User: The target is the cysteinyl-tRNA ligase anticodon binding domain-containing protein from Kribbella.

Target sequence: MTVPRVKVAVAFLDGKEIVLQDATSRELARERHDQLKSEAKRIPAAFRAHGYPWSDSGDPHESEFRRWVEGDPDLSPAANALLRARSKAFDQGDKGKADLRELRTDLSNLGYSVKDKDKKQYWRATT

Starting minibinder: SIREAFNEFIDAAYEGAQEMKDELKELAEESGDDPLIRLLIDFVAEFIIALLILRIEFNIFMDEYERRRRRRR

Structure prediction before any mutation:
Amino acid sequence: MTVPRVKVAVAFLDGKEIVLQDATSRELARERHDQLKSEAKRIPAAFRAHGYPWSDSGDPHESEFRRWVEGDPDLSPAANALLRARSKAFDQGDKGKADLRELRTDLSNLGYSVKDKDKKQYWRATT
Amino acid sequence: SIREAFNEFIDAAYEGAQEMKDELKELAEESGDDPLIRLLIDFVAEFIIALLILRIEFNIFMDEYERRRRRRR
């Protein structure tokens, strides 16, 4: 590649997705692997062979996530508003999917990473 | 767009590699699990994973290229 390579600090599996993070724990990529079926077992060795630091234990920042509760005092008013907007977007089903992605980017710009599970939101600070 | 053309290329390569792997598996069954045919199956499986990695690397590269292009306007 003719441009400087973006530094990948860690790669791991998150369910049906491969996730790559940079040194500030920001998400660089998220790619589905479920179509690989049995060949998915080759993924860790393949990423290591390509020079990626692979985590067999998943997201190294997993323990930093906290469940978001409306009006969380540990979050700025702007972050709470973005998470509130994401909560409403979950209720809109497919119509809300673009908003969920866009609001994730907005939260990332404020220095937060978000994780969704069963329409519940979890957050952590990045850096 | 460049992204679309690249992803279409990768999709076509993935489909062709899967068909080749399926054909090789049939040959392995016919040959009583010939070690050479098993090696070829592993090679094609590794190629399929390499295509996935290439797609990921390309998308990261394109994200960075587009970000840098916005700054140089």

Advisor: All structures and binding effects here are computed predictions, so experiments could show something different.

User: What does E57Y, in the binder's second helix, do?

Advisor: Predicted binding is greatly reduced. Like Glu57, Tyr57 hydrogen-bonds to the target's Tyr52 and rests against it, so these contacts don't explain the drop. The added bulk or lost charge may matter. The starting design remains the running best.

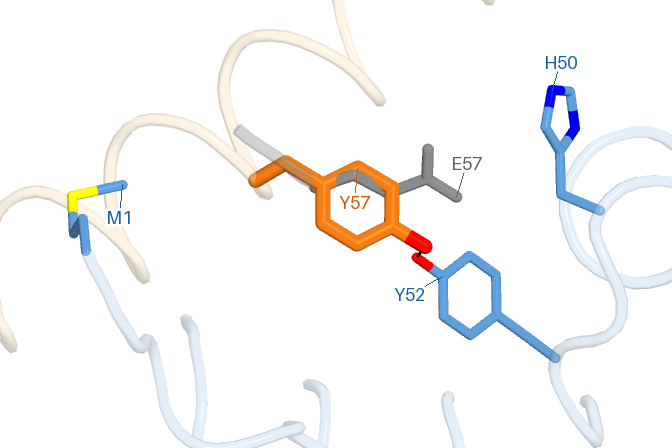
E57Y near the target's Met1, His50 and Tyr52, with the old side chain gray, the new one orange and target residues blue. In every panel, a dashed line is a polar contact in that particular model; the text goes by what most predictions agree on, which may be fewer bonds.

User: What about G16A in the first helix, with I49L and R55K in the second?

Advisor: Predicted binding is improved, and this variant becomes the running best. Position 16 has no lasting target contact before or after. Leu49 trades the target's Glu39 for Ile43, a more natural partner for a nonpolar side chain, while Lys55 preserves the salt bridge to target Glu31. The binder's Lys25 also gains one to target Glu39. No single mutation can be credited.

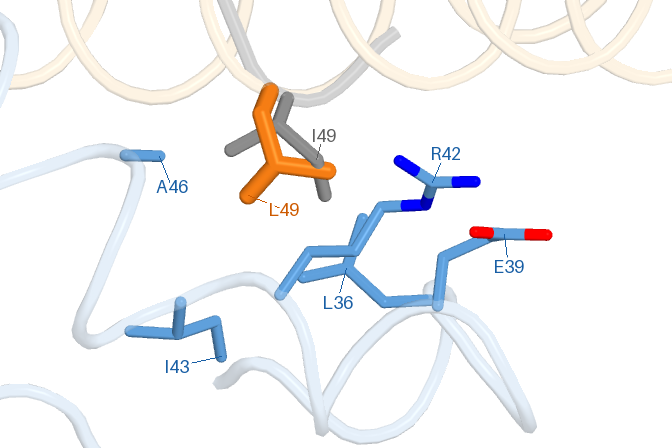
I49L among the target's Leu36, Glu39, Arg42, Ile43 and Ala46.

User: On that background, how do first-helix Q18Y and second-helix A45Q and I48F fare?

Advisor: They reduce predicted binding sharply. Gln45 hydrogen-bonds to the target's Glu39 and Arg42, which alanine's side chain cannot do, Phe48 settles against target Leu36, and Tyr18 only grazes target Gln35. However, the binder's Tyr14, Lys21 and Lys25 all lose contacts, suggesting that the larger side chains push the first helix out of place.

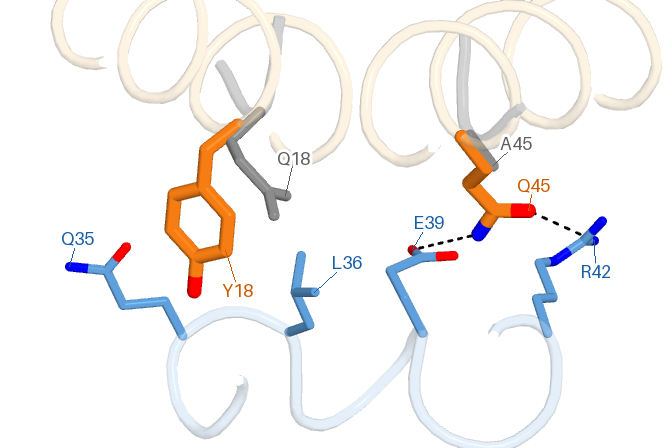
A45Q and Q18Y beside the target's Gln35, Leu36, Glu39 and Arg42.

User: And K25N in the first helix, with I53M and I56V in the second?

Advisor: Predicted binding is reduced. Neutral Asn25 gives up the salt bridge to the target's Glu39. Met53 still meets target Ala46, Phe47 and His50, and Val56 still meets target Leu20 and Glu31. Flexible methionine and smaller valine may fit less snugly, though the effects can't be separated.

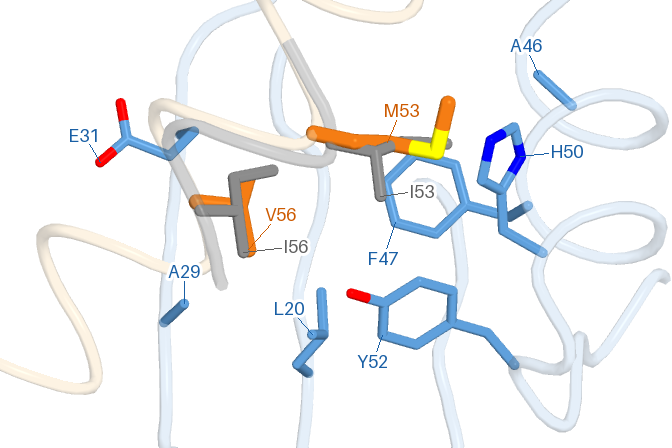
I53M and I56V with the target's Leu20, Ala29, Glu31, Ala46, Phe47, His50 and Tyr52.

User: What happens with D42E, D63H and R68K along the second helix?

Advisor: This variant shows reduced predicted binding. Glu42 keeps the salt bridge to the target's Arg42, and position 63 stays marginal. Lys68 loses arginine's contact with target Pro4, and the binder's Lys25 loses its salt bridge. The contacts don't single out a cause.

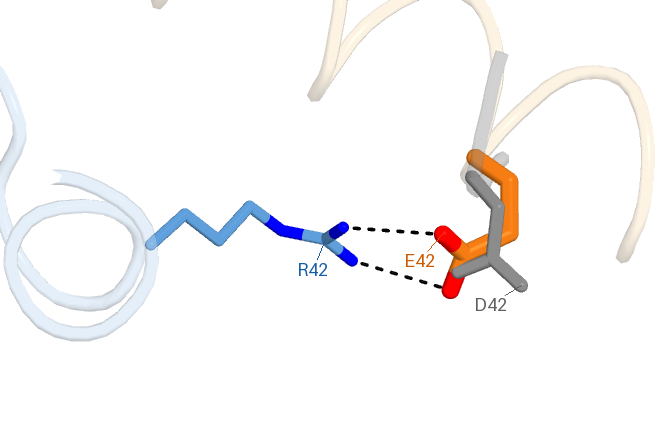
D42E next to the target's Arg42.

User: How about E46D, in the same helix?

Advisor: Predicted binding is essentially unchanged, so Glu46 stays. It only brushes the target's Arg42, whereas Asp46 forms a salt bridge there. That arginine already pairs with the binder's Asp42, so another acidic partner may add little.

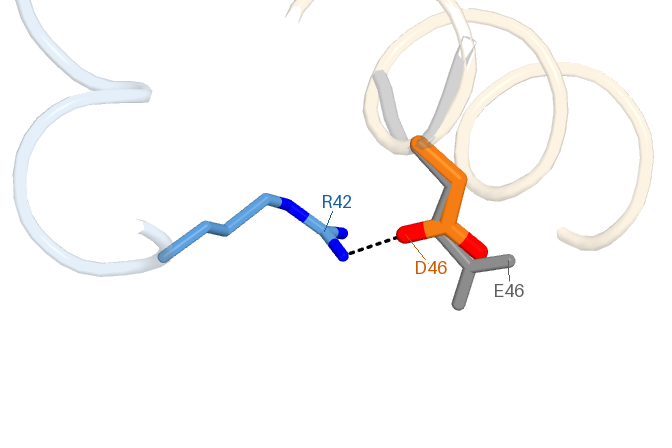
E46D next to the target's Arg42.

User: What does Q18N do in the first helix?

Advisor: It leaves predicted binding about the same and isn't kept. Gln18 lightly touches the target's Gln35 and Leu36, and the shorter Asn18 just reaches Gln35. There seems to be little to lose by shortening this amide here.

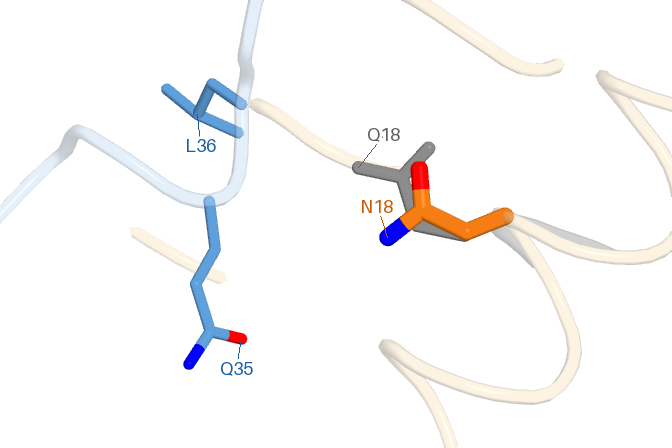
Q18N near the target's Gln35 and Leu36.

User: What about D42Y, E46Y and I56H together in the second helix?

Advisor: Predicted binding is greatly reduced. The binder can't be placed reliably, so its new contacts are unknown. The variant removes the acids near the target's Arg42 and puts a polar ring where isoleucine meets target Leu20. Either change could contribute.

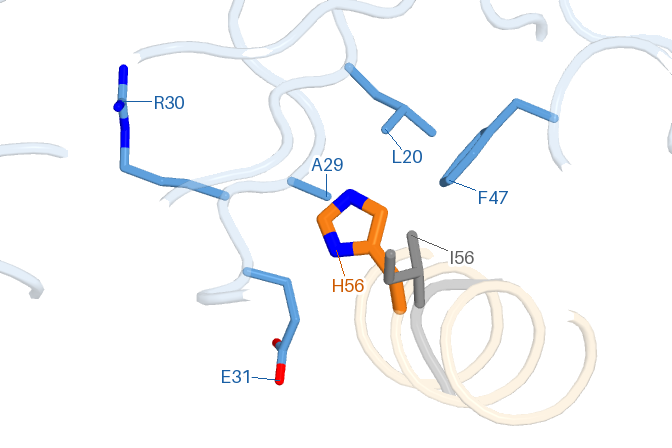
I56H, with the variant overlaid on the earlier design's pose, near the target's Leu20, Ala29, Arg30, Glu31 and Phe47.

User: And I56N alone?

Advisor: This mutation reduces predicted binding drastically, again leaving no reliable placement. Ile56 lies against Leu20 and Glu31 on the target's strands. Asparagine is smaller and costly to bury without hydrogen-bond partners, so the site probably needs a substantial nonpolar side chain. That also fits the variants containing Val56 and His56.

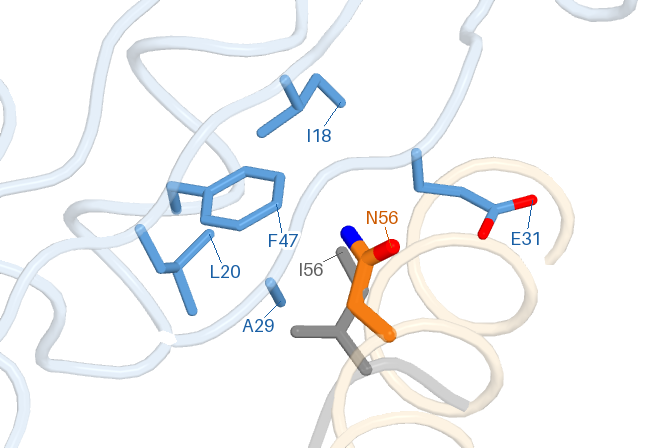
I56N with the target's Ile18, Leu20, Ala29, Glu31 and Phe47.

User: How does R68M, near the binder's C-terminus, compare?

Advisor: Predicted binding is practically unchanged, and Arg68 stays. Arginine leans on the target's Pro4, while methionine finds no stable partner, suggesting that this loop contact is dispensable.

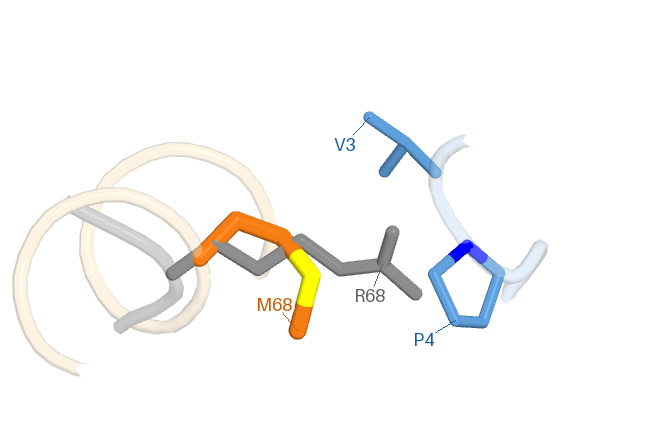
R68M near the target's Val3 and Pro4.

User: What does E57W do?

Advisor: The result is a large reduction in predicted binding. Trp57 loses glutamate's hydrogen bond and packing with the target's Tyr52 and merely skims target Thr2 and Pro4. The binder's Phe61 also leaves target Val3. Together with E57Y, this suggests that aromatic rings are poor substitutes for the slim, charged glutamate.

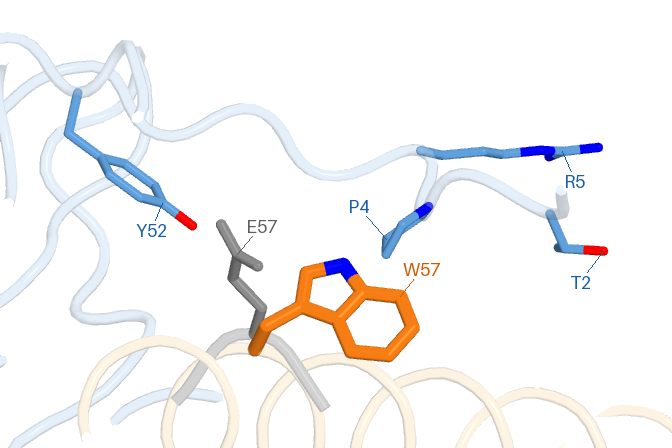
E57W with the target's Thr2, Pro4, Arg5 and Tyr52.

User: How about Y14I, in the first helix?

Advisor: Predicted binding is improved, making this the running best. Tyr14 touches the target's Gln35 and Leu36 and hydrogen-bonds to their backbone, whereas Ile14 only packs against Gln35. The binder's Gln18 now bonds to the Leu36 backbone, and its Ile56 reaches target Ile18, although its Lys25 loses the salt bridge. The smaller side chain may let the helices seat better.

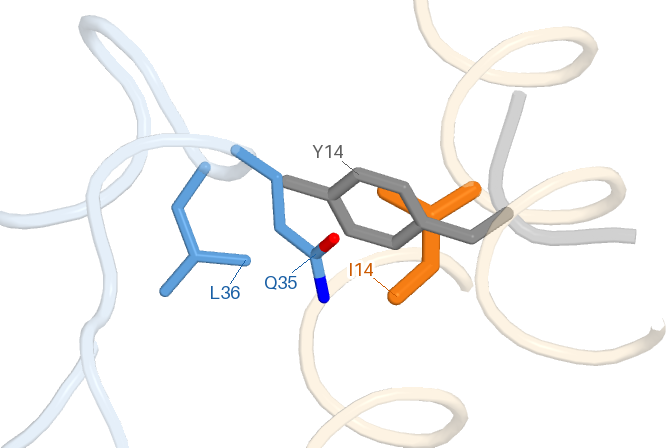
Y14I beside the target's Gln35 and Leu36.

User: With Ile14 in place, what do D42A, L52N and I60Q do in the second helix?

Advisor: They greatly reduce predicted binding, and no dependable bound arrangement emerges. In the running best, Asp42 pairs with the target's Arg42, Leu52 touches target Leu36, and Ile60 sits against target Val6, Leu28 and Ala29. Removing the charge while making both hydrophobic positions polar plausibly undermines the interface, though each mutation's share is unknown.

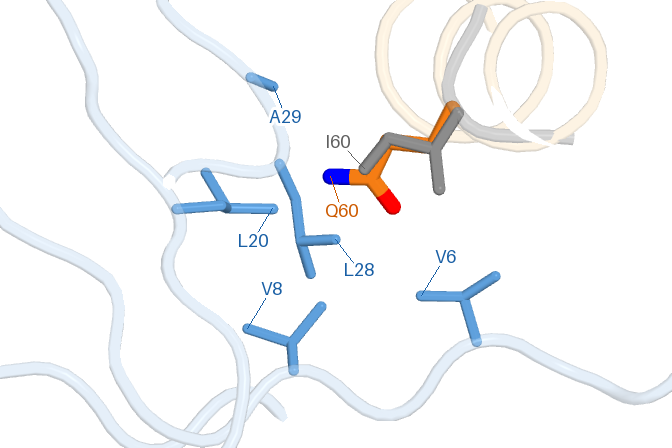
I60Q, with the variant overlaid on the earlier design's pose, near the target's Val6, Val8, Leu20, Leu28 and Ala29.

User: And L49I, L52F and I53V, in the middle of that helix?

Advisor: Predicted binding is reduced. Phe52 extends beyond the target's Leu36 to its Ile18, Glu31, Arg32 and His33. Ile49 exchanges target Ile43 for Leu36, and the shorter Val53 loses target Ala46. Crowding by the ring or a gap beside valine could be responsible, since touching more residues need not mean a better fit.

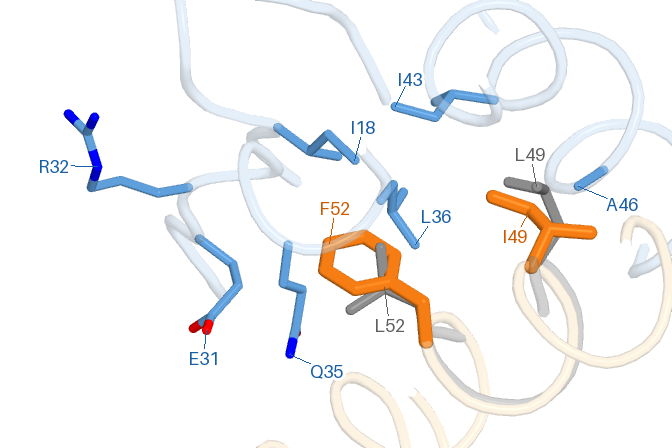
L52F and L49I among the target's Ile18, Glu31, Arg32, Gln35, Leu36, Ile43 and Ala46.

User: What about Y65F, farther along the helix?

Advisor: Predicted binding is about the same, so Tyr65 stays. Phe65 loses tyrosine's contact with the target's Met1. Nearby contacts rearrange, including a new salt bridge from the binder's Glu64 to target Lys7, and gains may offset losses.

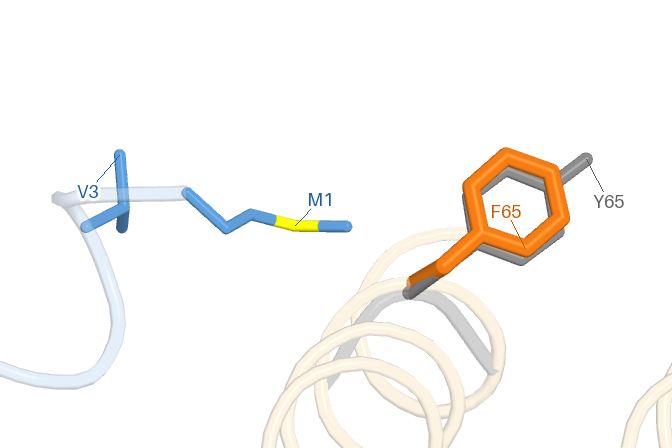
Y65F near the target's Met1 and Val3.

User: What does L49I do by itself?

Advisor: This reversion leaves predicted binding effectively unchanged, and Leu49 is retained. Both side chains meet the target's Arg42 and Ala46, with isoleucine touching its Leu36 and Glu39 instead of Ile43. The earlier gain therefore probably owes more to G16A or R55K, and the loss in the combined Ile49 variant to L52F or I53V.

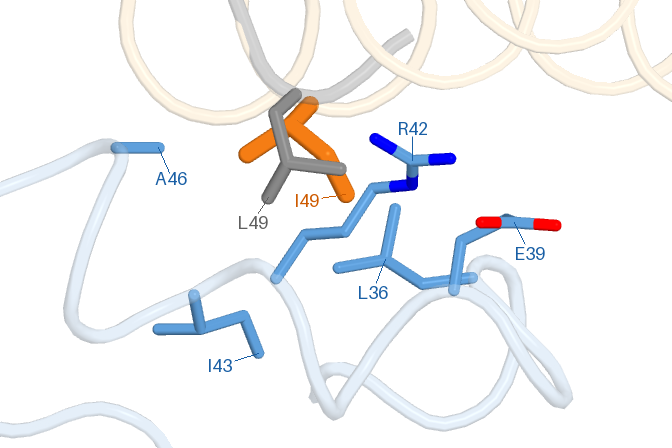
L49I among the target's Leu36, Glu39, Arg42, Ile43 and Ala46.

User: How does E64D, in the second helix, fare?

Advisor: There is no appreciable change in predicted binding, so Glu64 stays. Asp64 swaps packing against the target's Val6 for a salt bridge to its Lys7, while the binder's Ile56, Ile60 and Phe61 lose some nonpolar contacts. These effects may cancel.

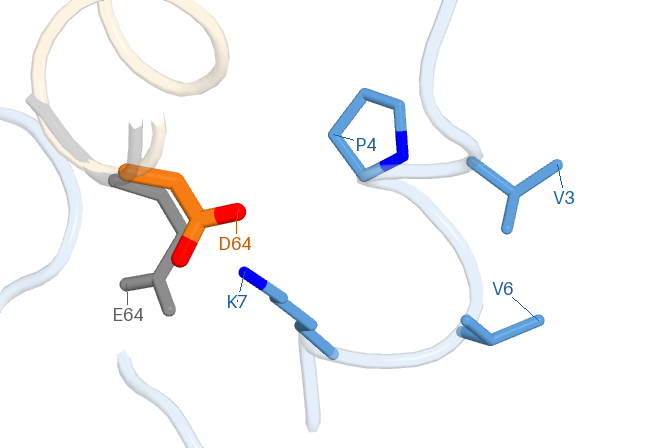
E64D with the target's Val3, Pro4, Val6 and Lys7.

User: Which design is best overall, and what does this target want from a binder?

Advisor: The best carries Y14I, G16A, I49L and R55K. Its predicted binding is greatly improved over the start, and its interface is modelled with confidence.

Best design: SIREAFNEFIDAAIEAAQEMKDELKELAEESGDDPLIRLLIDFVAEFILALLILKIEFNIFMDEYERRRRRRR

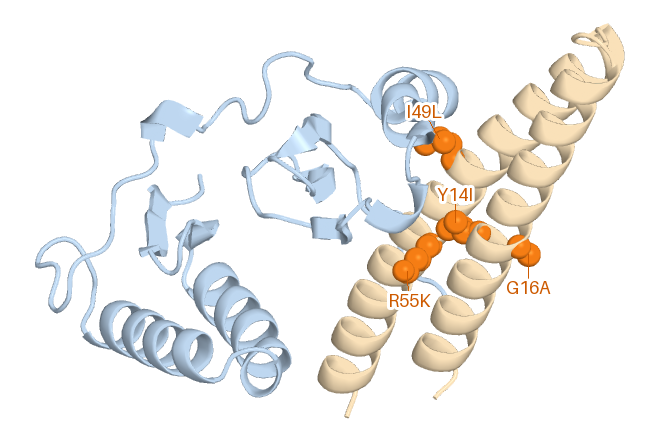
The whole complex, with the target pale blue, the binder pale orange and side chains that differ from the start as orange spheres.

The predictions favor an aliphatic stripe along the binder's second helix. Leucine or isoleucine at 49, Leu52 and Ile53 face the target's helical surface around Leu36, Ala46 and Phe47. Ile56 and Ile60 cover the target's strands around Ile18, Leu20, Leu28 and Ala29.

Around that stripe, the favored design has an acid at 42 for target Arg42, a base at 55 for target Glu31, Lys21 for target Glu39 and Glu57 for target Tyr52. On the first helix, isoleucine is preferred to tyrosine at 14, with Gln18 bonding to the target's backbone. Binder positions 18, 46, 64, 65 and 68 each tolerate the single mutation tried.

The clearest things to avoid, by these predictions, are a small polar residue at 56 and large aromatics at 57. Less directly, the combined variants argue against polar residues at 52 and 60, losing the acid at 42, and enlarging 18, 45 and 48 together.